Mutations in a minibinder against the toxin RelE

The target was the addiction module toxin RelE from an Alphaproteobacteria bacterium.

Target sequence: MFTVVENPYFIKKASKILTDEQRIELIDFISVNYNRGDTISGSGGVKKLRFAHQTGKGKSGASRVIYLVLDQKGCVHLIDIFEKNTKENLSDADKNAMKKLTEILKK

Starting binder sequence: QKKKIPMDYTPKGIAEYVEYVVANPEELDLDFVLEELEKFANGKGSRLLKALVFVVIDFFKNQ

Backbone model:
């Protein structure tokens, strides 16, 4: 069971999508299931995972959760969350920067 | 005498800046570094890159 750390950006986004109970459910789920997510290609290990929930404050009963696992520190950083219809546009420059940053963070 | 070196706010510039800070921990003014990272993270740019920079900010604050 890993410690879950909520990024300020994640907290802001999650408050608009999830109820407080659903947020607690997500944290509990991720603390155990952090290995289930798919790695975003080229990111150096940033993961995405679909979290199914009852419709909360948003329009959908499912969210995509973006997170980074820091194995050596025993923690998971919740980075971002968005509803199903939101798309993330990552350039090659963005991916390369993310890879370098995650490599630094994992040391 | 710690330096206040501005960050290049491009993706490549951010990654190189963070690499430099980690490699030279006593050279730069950490408060200034955090200020530059926060300006990027709260500004325009790739949502995921900005979110990851918040993890970097946390990393520097908890050293």
């Amino acid at each position: 069971m890993f410690t879950v750390v909520e990024n300020p950006y994640f907290i802001k986004k999650a408050s608009k999508i999830l109820t407080d109970e659903q947020r607690i459910e997500l944290i509990d789920f991720i603390s155990v299931n952090y290995n289930r997510g798919d790695t975003i290609s080229g990111s150096g290990g940033v993961k995405k995972l679909r979290f199914a929930h009852q419709t909360g404050k948003g329009k959908s009963g499912a969210s995509r959760v973006i997170y980074l696992v820091l194995d050596q520190k025993g923690c998971v950083h919740l980075i971002d969350i968005f509803e199903k219809n939101t798309k993330e546009n990552l350039s090659d420059a963005d991916k390369n920067a993310m890879k370098k940053l995650t490599e630094i963070l994992k040391k | 005498q710690k330096k206040k070196i501005p960050m290049d706010y491009t993706p490549k510039g951010i990654a190189e800046y963070v690499e430099y800070v980690v490699a030279n921990p006593e050279e730069l003014d950490l408060d200034f570094v955090l200020e530059e990272l926060e300006k990027f993270a709260n500004g325009k740019g790739s949502r995921l890159l900005k979110a990851l920079v918040f993890v970097v900010i946390d990393f520097f604050k908890n050293q």

All structures and outcomes here were computed from modelled interfaces, and none was measured.

The first design combined I14Y and D58L and was predicted to be neutral. In the binder's first helix, Ile14 had only grazed the target's Leu101, and tyrosine rested against it more fully. In the third helix, leucine at position 58 brushed the target's Val5 and His77, little more than aspartate had managed. The starting sequence remained the running best.

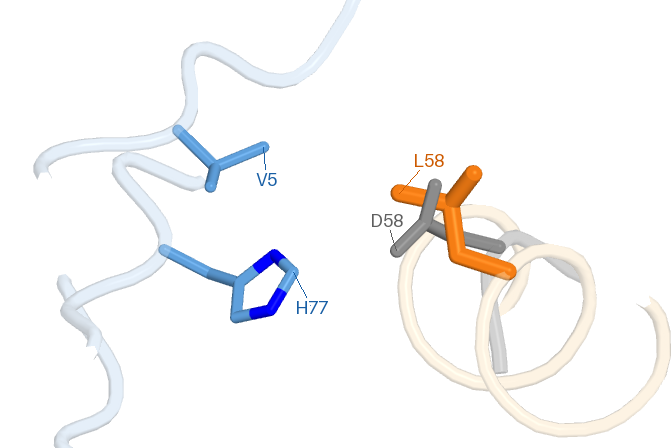
D58L beside the target's Val5 and His77, with the old side chain in gray, the new one in orange and target residues in blue. Here and below, any dashes link polar atoms that lie close in one sampled model; the description keeps to bonds found in a majority of the models.

F60L, near the end of the third helix, was predicted to be harmless but brought no advantage. Neither phenylalanine nor leucine made lasting contact with the target, which probably explains the indifference.

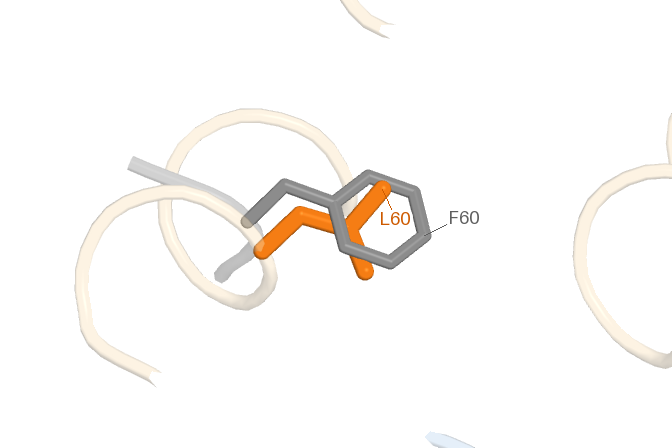
F60L, with no target residue near enough to draw.

With P11A and A15M together in the first helix, the design ranked about level with the running best. Pro11 had touched the target's Ala93 and Asp94, and alanine kept only Ala93. Methionine at position 15 lay against the target's Ala97 and Lys100 just as alanine had, so the longer side chain found no new partner.

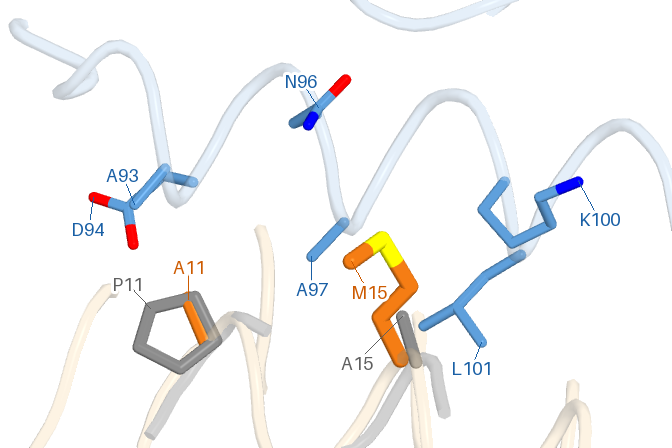
P11A and A15M along the target's Ala93, Asp94, Asn96, Ala97, Lys100 and Leu101.

K44T, in the loop before the third helix, was predicted to improve binding and became the running best. Neither side chain held on to the target, so the effect was presumably indirect. The binder's Arg47 left the target's Tyr9 and the like charge of Lys13 and settled against Phe82. The binder's Leu49 picked up the target's Asp94 and Met98, while Ala51 gave up a backbone hydrogen bond to the target's Asn7. The altered loop may have seated the start of the helix better, with less repulsion between positive charges.

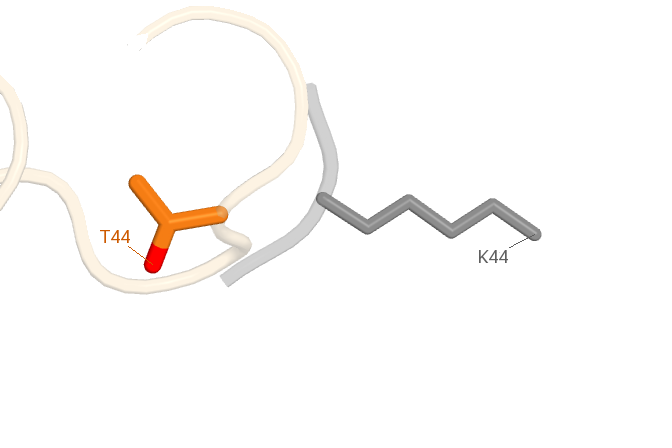
K44T, with the old binder laid onto the new pose and no target residue near enough to draw.

D58F was predicted to be deleterious. In the running best, the binder's Asp58 lay against the target's Pro8, whereas phenylalanine went to Val5 and His77. Its neighbour Phe59 gained the target's Leu70, Lys73 and His77, but farther back along the helix Leu49 lost the target's Asp94 and Ala51 lost Asp80. Leucine had been tolerated here in the starting binder, so the trouble may have been the bulky ring pulling one end of the helix in at the other's expense.

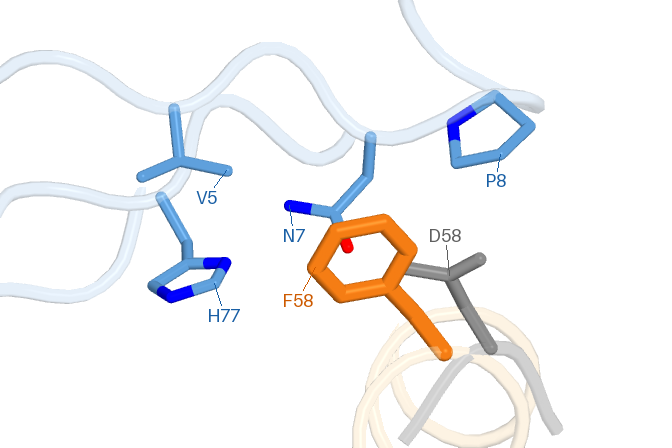
D58F with the target's Val5, Asn7, Pro8 and His77.

P11R was predicted to impair binding. Proline had touched only the target's Ala93 in the running best, and arginine added Ala97 and a salt bridge to Asp94. However, the binder's Ala15 lost Ala97, its Leu49 lost Asp94, and its Arg47 again came near the target's Lys13. The long side chain seems to have won its contacts by displacing existing ones, which the small alanine tried earlier had less scope to do.

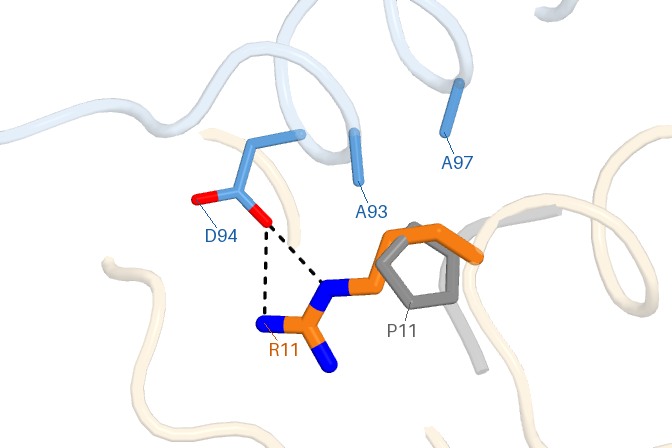
P11R with the target's Ala93, Asp94 and Ala97.

F54Y left the ranking essentially unchanged. Both rings lay against the target's Tyr9, which the binder's Lys50 now also touched. This spot on the third helix apparently had room for a hydroxyl but no particular use for one.

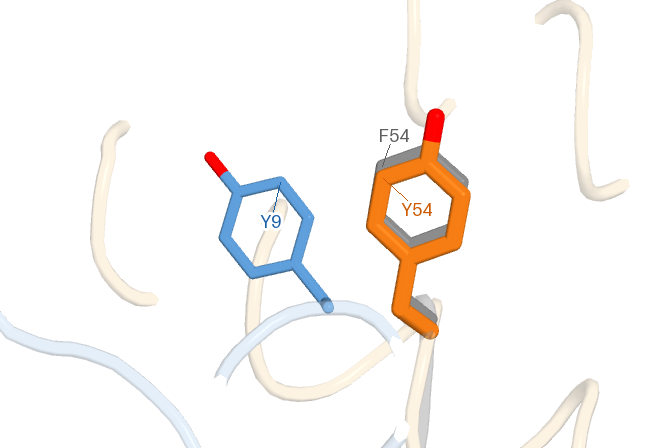
F54Y next to the target's Tyr9.

The pair A15V and R47A was predicted to be very harmful. Valine kept the contacts of Ala15 with the target's Ala97 and Lys100 and added Leu101. Arg47 had rested on the target's Phe82 and made a backbone hydrogen bond with Glu88, and alanine lost both, only skimming Asp80. Since position 15 had already accepted methionine, removing the arginine was the likelier cause, although a branched valine could also have fitted poorly in the helix, and the two were not tested separately.

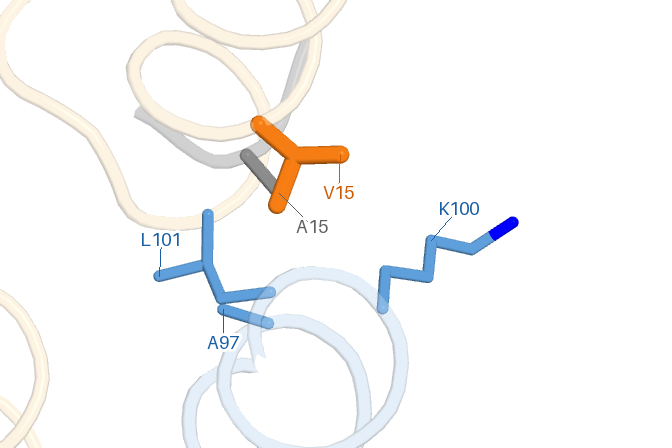
A15V against the target's Ala97, Lys100 and Leu101.

I14M with V55A was predicted to be beneficial, and both mutations joined K44T in the running best. Ile14 had made no consistent contact, whereas the flexible methionine reached the target's Leu101. Val55 had sat against the target's Asn7, Ile79 and Leu105, which alanine only just touched. Meanwhile the binder's Glu19 and Val22 met the target's Lys100 and Ile104, and its Arg47 formed a hydrogen bond to the backbone of the target's Thr86. A longer side chain on one helix and a shorter one on the other may have let the binder settle more snugly, but neither mutation could be credited alone.

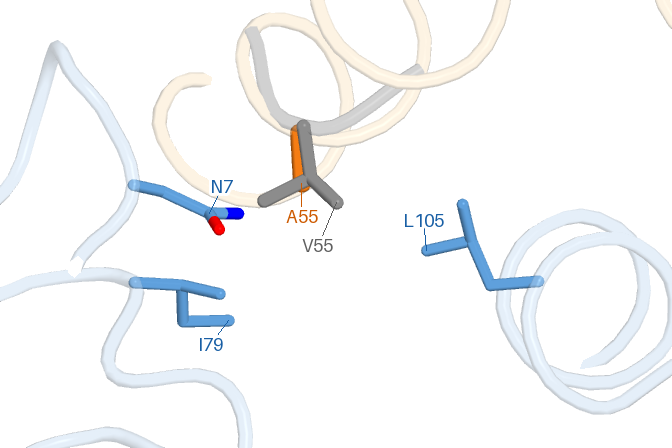
V55A facing the target's Asn7, Ile79 and Leu105.

Combining K50L and F59Y gave a design that ranked far lower. Lys50 had lain along the target's Tyr9, and leucine lost that contact. Tyrosine at position 59 kept the target's Leu105 and added His77. The binder as a whole moved, bringing its Leu34 and Leu37 onto the target's Tyr9, while Met14, Ala15 and Glu19 came away from the target's Leu101, Ala97 and Lys100. Loosening the first helix in this way plausibly caused the drop, but it was unclear which mutation set off the movement.

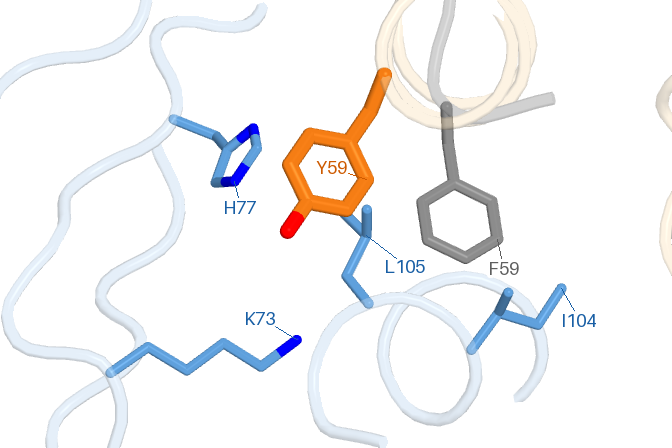
F59Y among the target's Lys73, His77, Ile104 and Leu105.

E16Q together with A55Q was predicted to be neutral. Glu16 had only a glancing contact with the target's Lys100, and glutamine had none that persisted. At position 55, glutamine reached much farther than alanine, forming hydrogen bonds to the target's Asn7 and His77 and leaning on Leu105. The binder's Val22 and Asp58 lost the target's Ile104 and Pro8, which may have offset those bonds. Evidently position 55 did not have to be small.

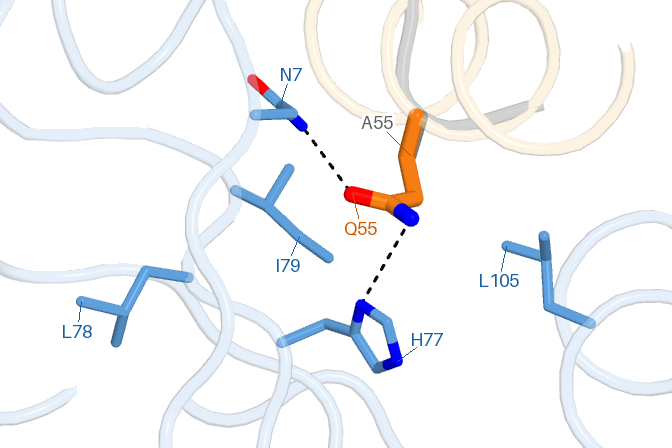
A55Q with the target's Asn7, His77, Leu78, Ile79 and Leu105.

K39R and K50R, which both preserved a positive charge, were predicted to be harmless. Position 39, in the second helix, stayed clear of the target with either side chain. Arginine at position 50 touched the target's Tyr9 more lightly than lysine had, suggesting that close contact there was not essential.

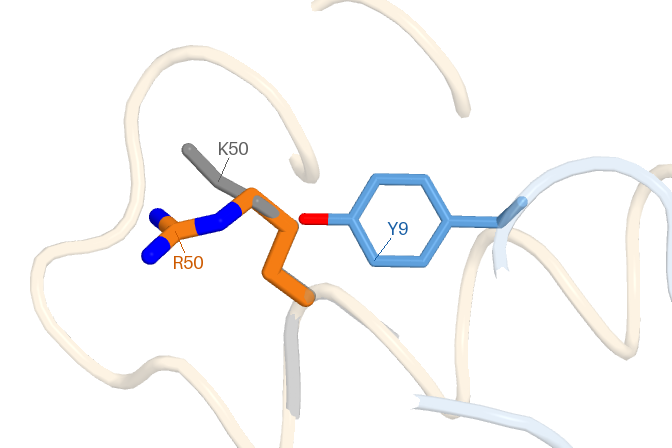
K50R beside the target's Tyr9.

L52F with F54L was predicted to impair binding severely. Leu52 had nestled among the target's Met98, Leu101 and Thr102. Phenylalanine lost Met98 but extended to Val46, Leu68, Ile79 and Leu105, while leucine at position 54 still touched the target's Tyr9. The binder's Arg47 lost both its hydrogen bond to the target's Thr86 and its salt bridge with Glu88. An oversized ring may have wedged the helix out of place, or the loss of aromatic contact with Tyr9 may have mattered. Either way, touching more of the target did not mean fitting it better.

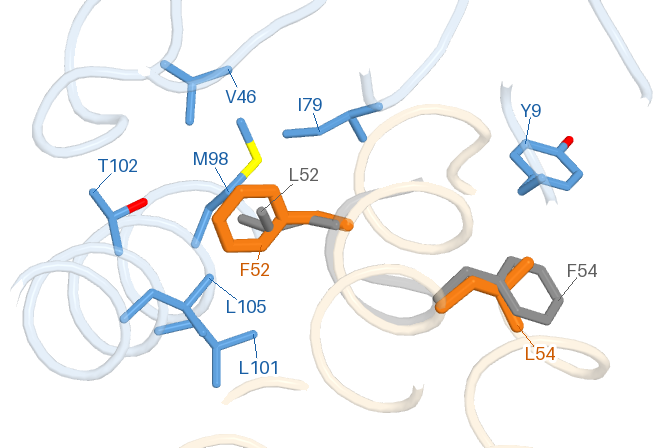
L52F and F54L with the target's Tyr9, Val46, Ile79, Met98, Leu101, Thr102 and Leu105.

The design carrying M14L and L48M ranked alongside the running best. Leucine at position 14 only brushed the target's Ala97 and Leu101. Methionine at position 48 occupied the same largely hydrophobic pocket as leucine, formed by the target's Ile40, Ile66, Glu88, Leu90 and Met98, and added a backbone hydrogen bond to Glu88. The binder's Arg47 again lost its bonds to Thr86 and Glu88, but here Ser46 formed a hydrogen bond to Glu88, perhaps compensating.

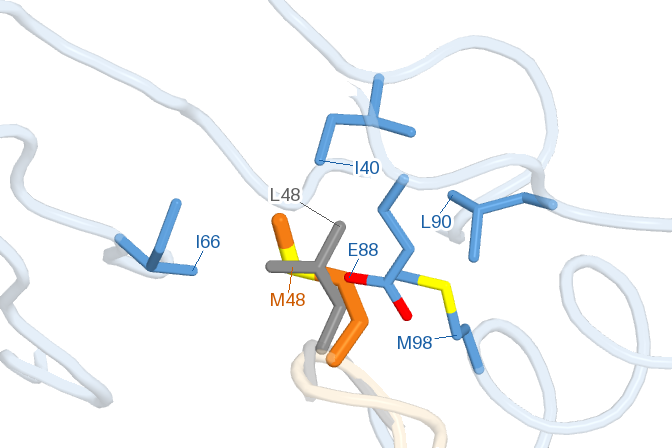
L48M among the target's Ile40, Ile66, Glu88, Leu90 and Met98.

L48A with D58N was predicted to be neutral. Alanine gave up most of the pocket that Leu48 had filled, keeping the target's Met98 and making a backbone hydrogen bond to Glu88. Asparagine at position 58 lay on the target's Pro8 as aspartate had. New hydrogen bonds from the binder's Ser46 and Arg47 to Glu88 may have made up some of the loss, but the contacts did not fully explain why so much hydrophobic surface could be spared.

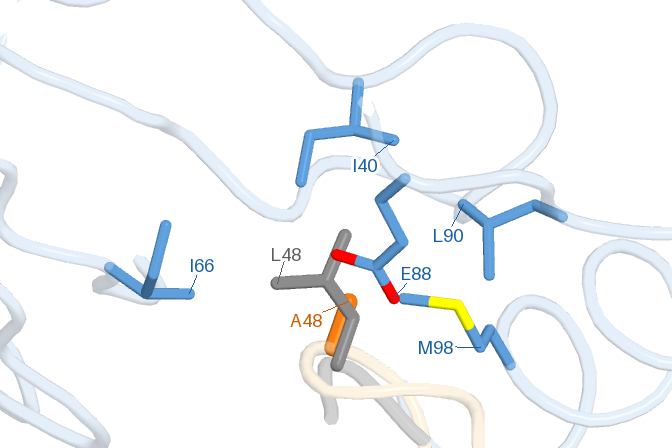
L48A with the target's Ile40, Ile66, Glu88, Leu90 and Met98.

V53R and F54Q together were predicted to be strongly deleterious. Arginine, like valine, scarcely reached the target's Leu101, and glutamine still lay against Tyr9. The binder's Leu48 lost the target's Ile40, Lys50 lost Tyr9, and Arg47 lost its hydrogen bond to Thr86. Both designs that removed the ring at position 54 had now ranked far lower, while tyrosine was tolerated, which suggested that the target's Tyr9 preferred an aromatic partner. Each had carried another mutation, however, and a charge at position 53 could itself have disturbed the binder's packing.

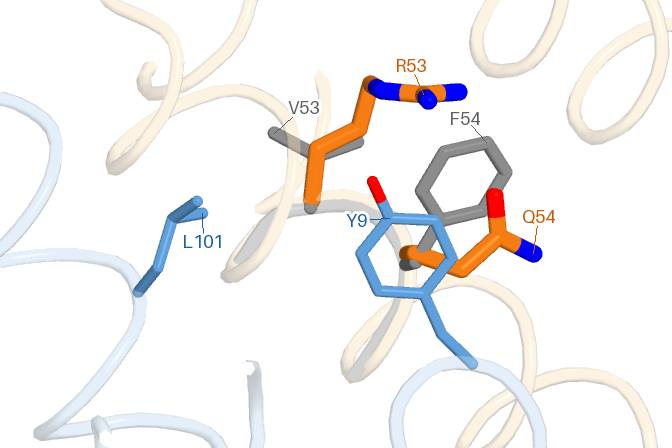
V53R and F54Q with the target's Tyr9 and Leu101.

V53I made no appreciable difference to the ranking. Isoleucine remained at the fringe of the target's Leu101, as valine had, so the slightly larger hydrophobic side chain seemed to have little to gain.

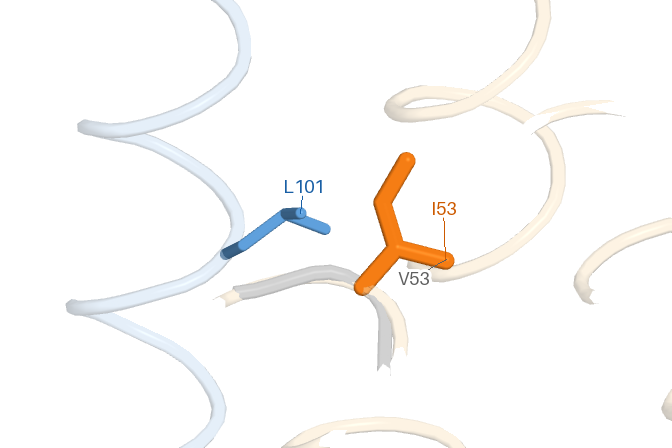
V53I near the target's Leu101.

E16Q paired with D58N was predicted to be harmless, with no gain. Position 16 lost its faint contact with the target's Lys100, and asparagine at position 58 kept Pro8. Neither negative charge appeared to be needed.

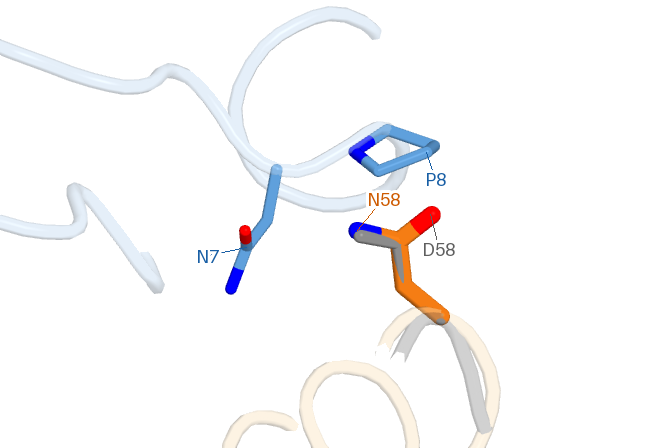
D58N beside the target's Asn7 and Pro8.

The best design overall carried I14M, K44T and V55A. It ranked far higher than the starting binder, and its interface was predicted with confidence.

Final binder sequence: QKKKIPMDYTPKGMAEYVEYVVANPEELDLDFVLEELEKFANGTGSRLLKALVFAVIDFFKNQ

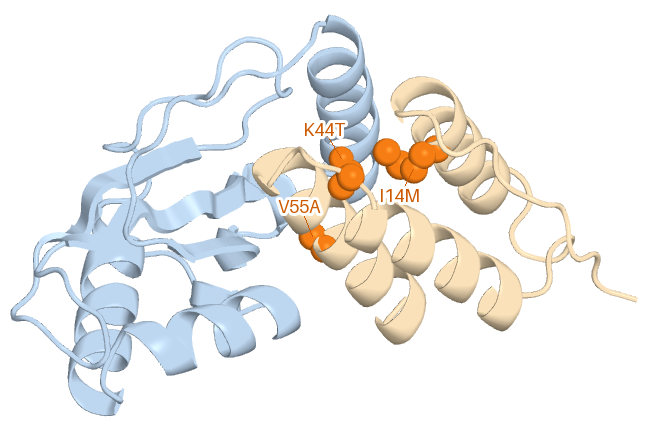
The final complex, with the target in pale blue, the binder in pale orange and the side chains that differ from the start as orange spheres.

The predictions favored a binder that laid its first and third helices against the target's C-terminal helix and the neighbouring strands. Hydrophobic side chains carried much of this interface: the binder's Met14, Val18, Leu52 and Val56 gathered around the target's Leu101, Val18 and Val22 covered Ile104, and Val56 and Phe59 covered Leu105. Several of these were never varied, so their importance was inferred from the structures alone. Leu48 filled the pocket by the target's Ile66, Leu90 and Met98, though designs with methionine or alanine there fared about as well.

The predictions also favored arginine at binder position 47, directed toward the target's Phe82, Thr86 and Glu88 and away from Lys13, along with an aromatic ring at position 54 against the target's Tyr9 and leucine at position 52. The evidence for all three came from paired mutations. Threonine was preferred to lysine at loop position 44, despite lying outside the interface. Methionine at 14 with alanine at 55 was a favorable combination, although each position accepted an alternative.

The predictions argued against arginine at position 11, phenylalanine at 58, and the pairs A15V with R47A, K50L with F59Y, L52F with F54L, and V53R with F54Q. Larger side chains that made new contacts were often predicted to be neutral or harmful when existing contacts were lost, so the designs most favored were those that kept both helices seated together.